Biochemist: The target is a bacterial 6-carboxy-5,6,7,8-tetrahydropterin synthase, paired with an 84-residue minibinder.

The target sequence: MANIYTDSMYEVTVQHTFSAAHAITLGGQAEPIHGHDWRVHVTLAGQSLDDDGLLCDFHAVEEALGAICQPFHNRSLNEITPFDRLNPTAELVARHIADRLALSKALSSDRLHIASVSVEEAPGCTATYRPERRP

The starting binder: GIVVDIEAEQNGDKYFADIMARPEDAPINEYFLPLQFSDELKKKIIDILDIDNDGLASKENIEENKDEITELVKKEIEEQLKEQ

Predicted complex (target, then binder):
Amino acid sequence: MANIYTDSMYEVTVQHTFSAAHAITLGGQAEPIHGHDWRVHVTLAGQSLDDDGLLCDFHAVEEALGAICQPFHNRSLNEITPFDRLNPTAELVARHIADRLALSKALSSDRLHIASVSVEEAPGCTATYRPERRP
Amino acid sequence: GIVVDIEAEQNGDKYFADIMARPEDAPINEYFLPLQFSDELKKKIIDILDIDNDGLASKENIEENKDEITELVKKEIEEQLKEQ
Repeated sequence: MANIYTDSMYEVTVQHTFSAAHAITLGGQAEPIHGHDWRVHVTLAGQSLDDDGLLCDFHAVEEALGAICQPFHNRSLNEITPFDRLNPTAELVARHIADRLALSKALSSDRLHIASVSVEEAPGCTATYRPERRP
Repeated sequence: GIVVDIEAEQNGDKYFADIMARPEDAPINEYFLPLQFSDELKKKIIDILDIDNDGLASKENIEENKDEITELVKKEIEEQLKEQ
């Protein structure tokens, strides 16, 4: 018999923007440095809300995301760890942000996990990283 | 064995703990990163380093606890590899 009641899954998304330049290497050839306004979306997911009906503290998550992105603001990504040795593609920027958030106390809850990080480097050009959840 | 690298990356007056692990015989660019750690290990790291809501810790907490974090990470990655 199918269960006619299921648990709800909630998602919340936090956005942050920063301005940075980058140069990527394609097939061994470095492209010219270009500046972009980068738009980041972090999506968190969970099944339970707190007593105020909230999945998480938006302010704490926004501050954590801001701290991760602050070193990039008004800089060339190629000068900032890890992109001084990794190609600063939108895909790898998304992965890096997810990796930094993994150890943020703001996100250390049994009720909450990172569902995705999306990075838009130009309008309509978005890369999304979806971490696998570890038990 | 497992190689674990832990570096403190400055952000203002505090630091990110950059933790990377790999088997010794693996390519250097194939690291296990904190997203691949269990929730239990991540919570232990946050507690030991006193990582704050922004994901930052003092340099002293990171440097003084490198050996303990290294052993915890080695143990977890060895266990993950056995399960494969």

What is the site like?

Structural biologist: It is mostly helices and neighboring loops, with hydrophobic side chains set among charged ones. Every structure and outcome here reflects a computer prediction of the interface, not a measurement. Mutations are always in the binder, and I'll say when a residue is the target's.

Biochemist: What does F16W+K43E+I51T do?

Structural biologist: F16 rests against target I68 and R100, K43 forms a salt bridge with target D110, and I51 touches target L103. Predicted affinity falls far below that of the start. The mutant has no reliable placement on the target. Crowding, charge repulsion or lost hydrophobic contact could each contribute.

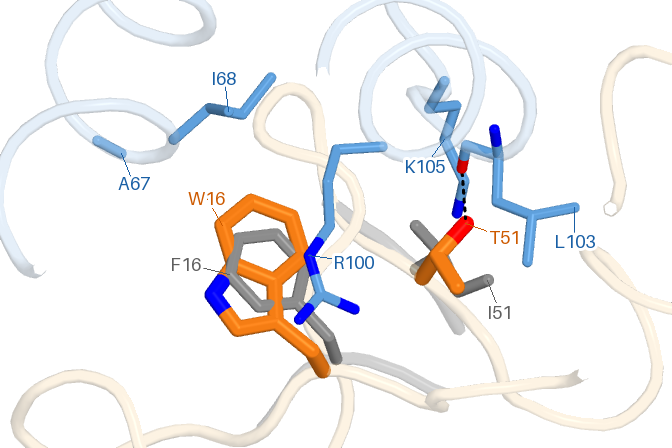
F16W and I51T near target I68, R100 and L103, with old side chains gray, new ones orange and target residues blue. These views use one predicted model apiece and draw its polar contacts as dashes; the text counts only contacts that most of the models share.

Biochemist: What about D54N?

Structural biologist: Loop residue D54 touches target A67 and lies near target E63, another negative charge. Computed binding goes up, making this the best design so far. N54 contacts target A64 and A67 and hydrogen-bonds to the A64 backbone. The amide probably relieves repulsion while supplying a hydrogen-bond donor.

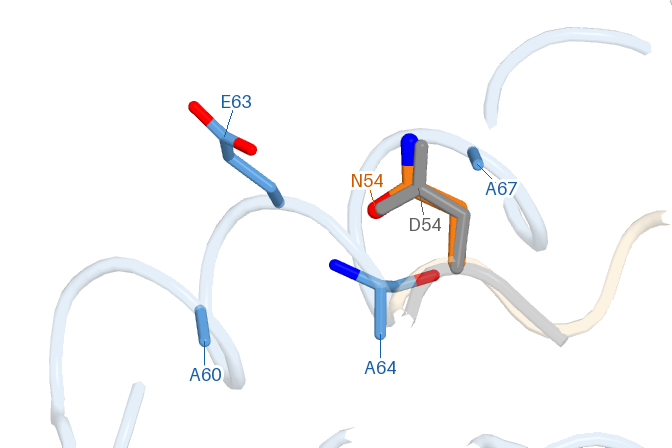
D54N beside target E63, A64 and A67.

Biochemist: And adding I19T?

Structural biologist: I19, on the second strand, only grazes target L103. The mutation is predicted to be strongly deleterious, and no dependable bound arrangement emerges. So slight a contact hardly explains that; perhaps isoleucine supports the binder's own fold.

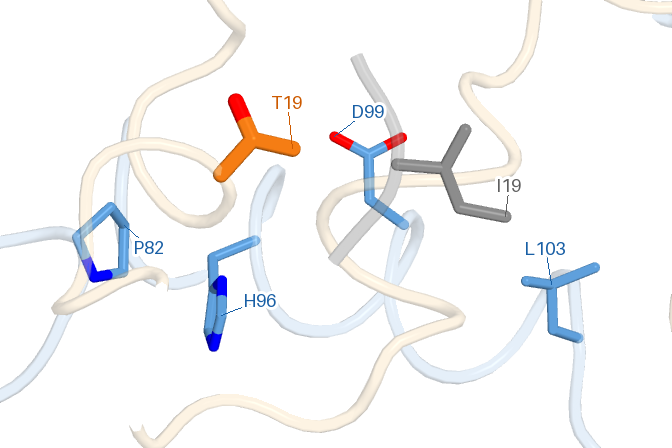
I19T overlaid on the earlier design's pose, with target D99 and L103.

Biochemist: How does Y31F+N54D+E83K fare?

Structural biologist: Y31 brushes target L86 and R95, N54 bonds to target A64, and E83 just reaches target R134. This mutant scores far below the best design so far. F31 settles against target L86 and R95, K83 has no stable contact, and D54 again puts negative charge near target E63. Renewed repulsion probably contributes, though the other mutations may too.

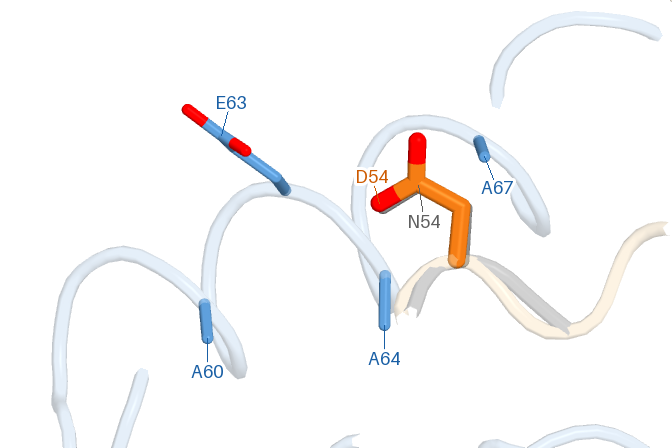
N54D beside target E63, A64 and A67.

Biochemist: What happens with L33G?

Structural biologist: Loop residue L33 lies against target D99. Predicted affinity rises, so L33G is carried forward with D54N. G33 only skims target R95 and D99. Elsewhere, D5 gains a salt bridge to target R85, while E9 hydrogen-bonds to target T81 and touches target R100. Removing a greasy side chain from beside a charge, or loosening the loop, may let the binder seat better.

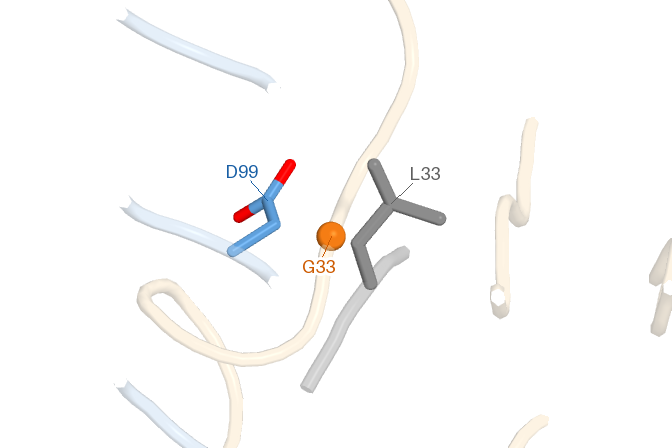
L33G next to target D99.

Biochemist: And E9W+N53V+N54K?

Structural biologist: E9 touches target I80 and R100 and bonds to T81, while N53 and N54 bond to the backbones of target A106 and A64, respectively. Computed binding goes down sharply. W9 spreads over target P71, I80, T81 and R100, V53's backbone bonds to target S104, and K54 touches target E63 and A67. The original hydrogen bonds at these positions vanish, as does M20's contact with target P82, which may outweigh the added packing.

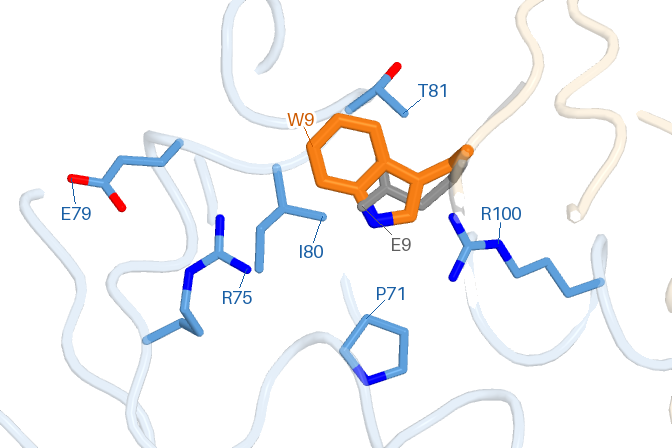
E9W among target P71, I80, T81 and R100.

Biochemist: What comes of Y31A+I45F+I51A?

Structural biologist: Y31 now lies against target L86 and R95, its backbone bonding to the latter, and both isoleucines contact target L103. Predicted affinity falls steeply. All three replacements make only glancing contact, and Q36 loses its hydrogen bond to target R95. The alanines are probably too short and phenylalanine may be the wrong shape, but their effects can't be separated.

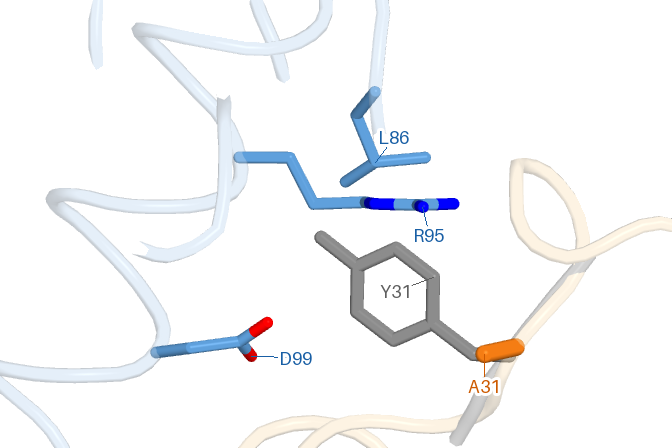
Y31A with target L86, R95 and D99.

Biochemist: How about D5P+E9D+Q10S?

Structural biologist: All sit on the first strand, where D5 pairs with target R85, E9 bonds to target T81, and Q10 grazes target P71. The combination is predicted to be highly deleterious, and the binder's position becomes uncertain. Proline lacks a backbone NH and could disrupt the strand, although the other mutations also shorten potential contacts.

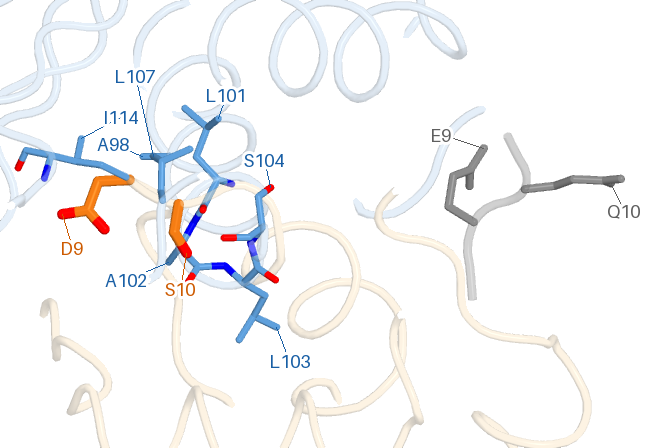
E9D and Q10S overlaid on the earlier design's pose, with target A98, A102 and L103.

Biochemist: And Y31I+K43N+N53M?

Structural biologist: Y31 leans on target L86 and R95, K43 pairs with target D110, and N53 shares a backbone hydrogen bond with target A106. The mutant scores below the best design so far. I31 keeps its backbone bond to target R95 but loses the packing, N43 gives up the salt bridge, and M53 touches target K105 and A106 without the bond. Any of those losses could matter.

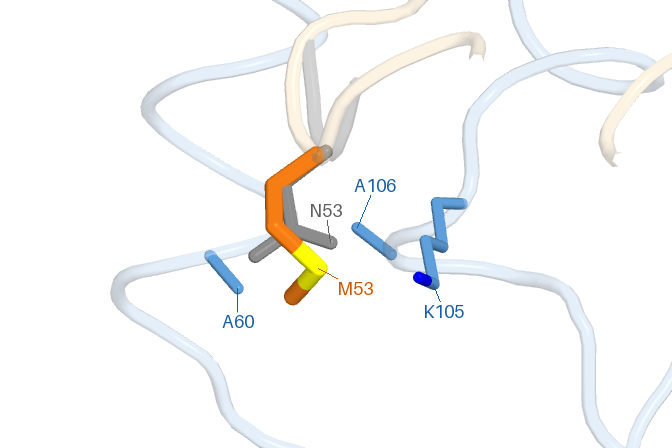
N53M near target K105 and A106.

Biochemist: What does F16T do alone?

Structural biologist: F16, on the second strand, covers target A67, I68 and R100. Computed binding goes down. T16 reaches only target R100, which E9 no longer touches. A small polar side chain probably can't cover this hydrophobic patch as the ring does.

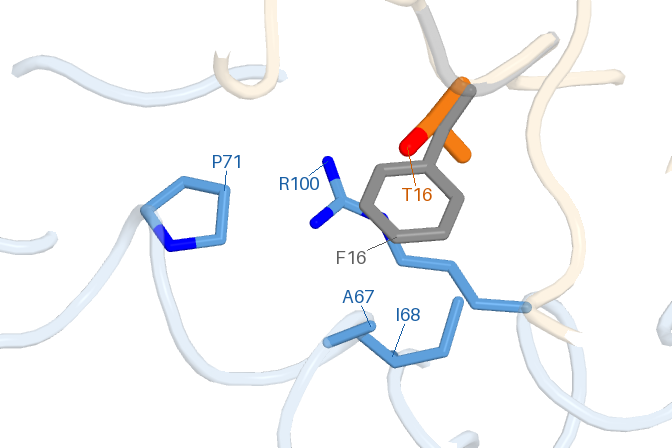
F16T facing target A67, I68 and R100.

Biochemist: And N29I?

Structural biologist: Loop residue N29 lightly touches target L86, L92 and R95. The mutation is predicted to be neutral and isn't kept. I29 nestles against both target leucines, and Y31 gains a hydrogen bond to target D99. These contacts don't explain why there is no net benefit.

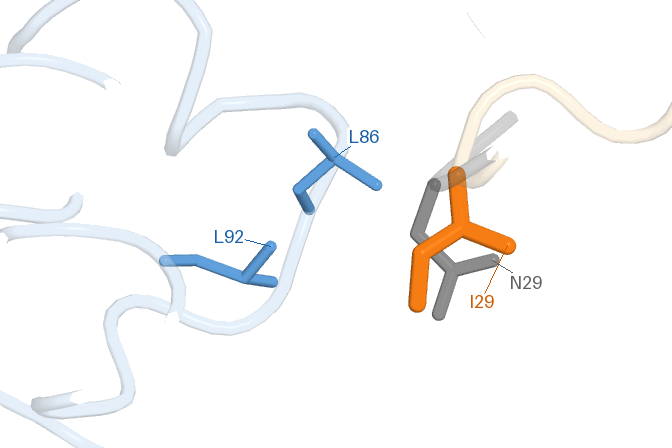
N29I beside target L86 and L92.

Biochemist: What happens with I19R?

Structural biologist: I19 still makes only marginal contact with target L103. Predicted affinity falls a long way, with no trustworthy placement of the binder. Threonine and arginine both fare badly here, which suggests a need for a hydrophobic residue, possibly within the binder's core.

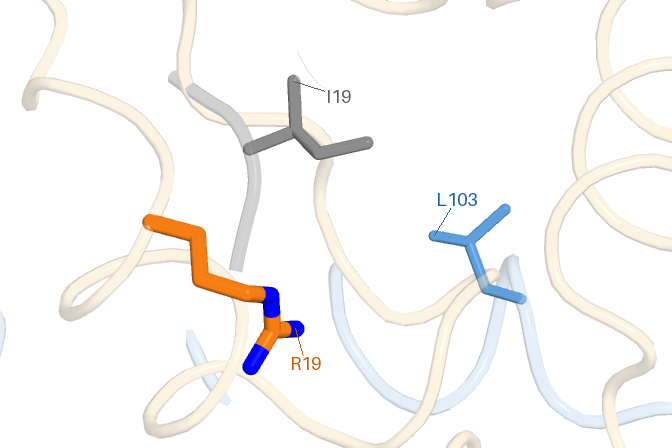
I19R overlaid on the earlier design's pose, with target L103.

Biochemist: How does E9V+L35S+N54L compare?

Structural biologist: E9 bonds to target T81, and N54 to target A64. Loop residue L35 sits among target A98, A102, I114, Y129 and P131, its backbone bonding to target D99. The set is predicted to be beneficial, and all three mutations join L33G in the best design so far. S35 keeps the backbone bond and adds hydrogen bonds to target D99 and Y129. V9 rests on target T81, and L54 on target E63 and A67. Target R134 also gains a backbone bond with binder D39 and a salt bridge with binder E83. Serine may suit the polar groups around it, but no mutation can be credited alone.

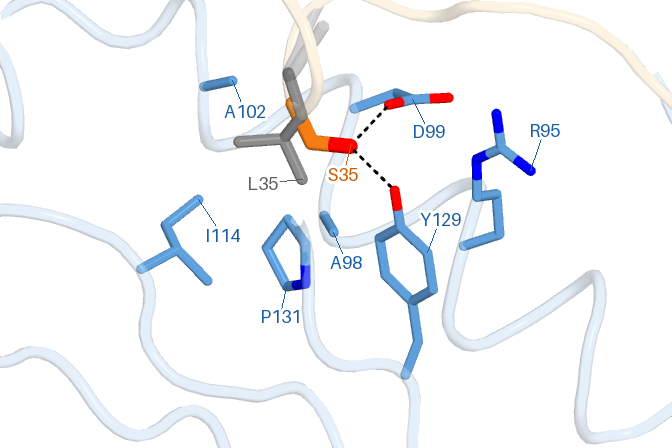
L35S among target A98, D99, Y129 and P131.

Biochemist: What about N53D on that background?

Structural biologist: N53 hydrogen-bonds to target S104 through its own backbone and also bonds to the backbone of target A106. Computed binding is essentially unchanged, so asparagine stays. D53 preserves those contacts, though L54 slips off target A67. The similar size and shape probably make the swap tolerable.

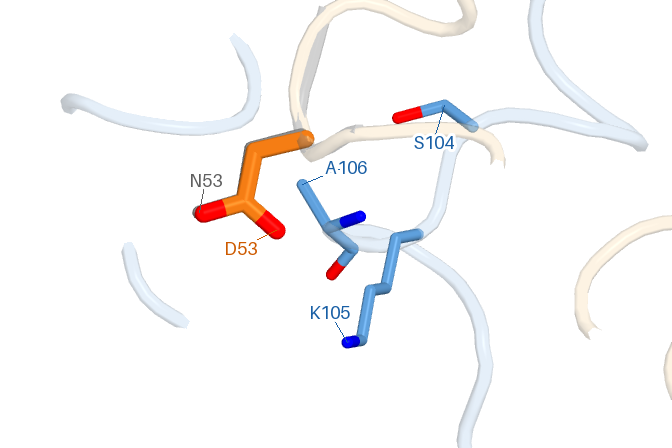
N53D alongside target S104, K105 and A106.

Biochemist: And I51W?

Structural biologist: I51 presses on target L103 from a loop. This mutant scores below the best design so far. W51 retains that contact and adds hydrogen bonds to target L103 and K105. However, D52 loses its backbone bond to target K105, D18 its salt bridge to target R100, and F16 its contact with target I68. The bulky ring seems to gain local contacts by shifting the wider interface.

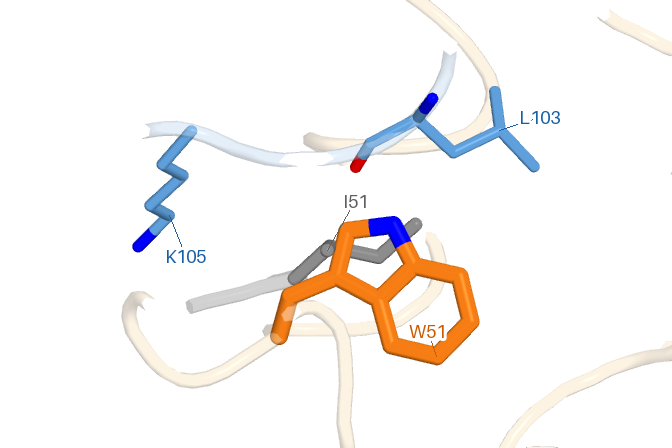
I51W against target L103 and K105.

Biochemist: What does A17V do?

Structural biologist: A17, on the second strand, scarcely reaches target L103. Predicted affinity holds about level, and alanine stays. V17 makes the same faint contact, so the extra bulk apparently offers the target little.

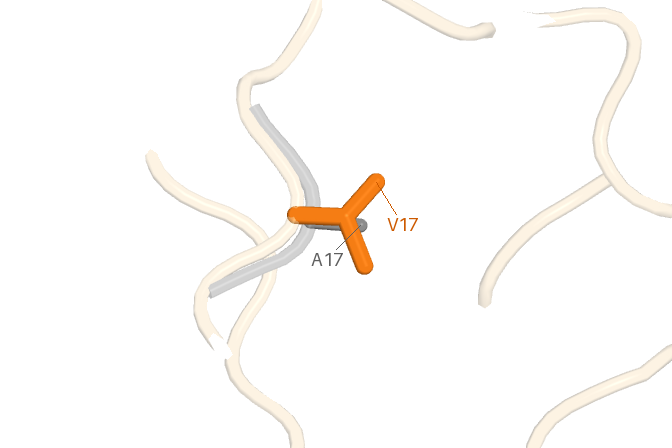
A17V, with no target residue close enough to be drawn.

Biochemist: Which design is best overall?

Structural biologist: It is the starting binder with E9V+L33G+L35S+D54L. Its computed binding is far above that of the start, and its interface is predicted with confidence.

Its sequence: GIVVDIEAVQNGDKYFADIMARPEDAPINEYFGPSQFSDELKKKIIDILDIDNLGLASKENIEENKDEITELVKKEIEEQLKEQ

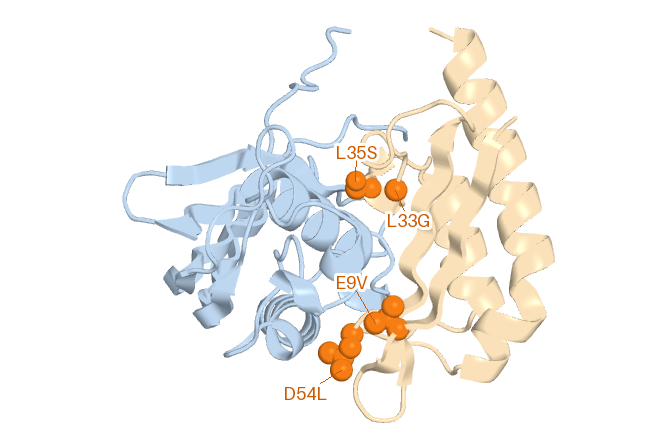
The whole final complex, with the target pale blue, the binder pale orange and side chains that differ from the start as orange spheres.

Biochemist: So what does this target want from a binder?

Structural biologist: The predictions favor well-fitted hydrophobic contacts: phenylalanine at 16 against target I68 and R100, and isoleucines at 45, 46 and 51 around target L103. An aromatic ring at 31 keeps contact with target L86 and R95, though that position only changes alongside others. Polar links surround these patches, with D5 and E7 pairing with target R85, D18 with target R100, and E83 with target R134. Binder residues 52 and 53 hydrogen-bond along target S104 to A106, with either asparagine or aspartate at 53.

The predictions also favor glycine at 33 and an uncharged residue at 54, with valine at 9, serine at 35 and leucine at 54 supported only as a set. They argue against negative charge beside target E63, a polar or charged residue at 19, a small polar one at 16, and tryptophan's bulk at 51. Extra local contacts need not raise predicted affinity, especially when they cost contacts elsewhere.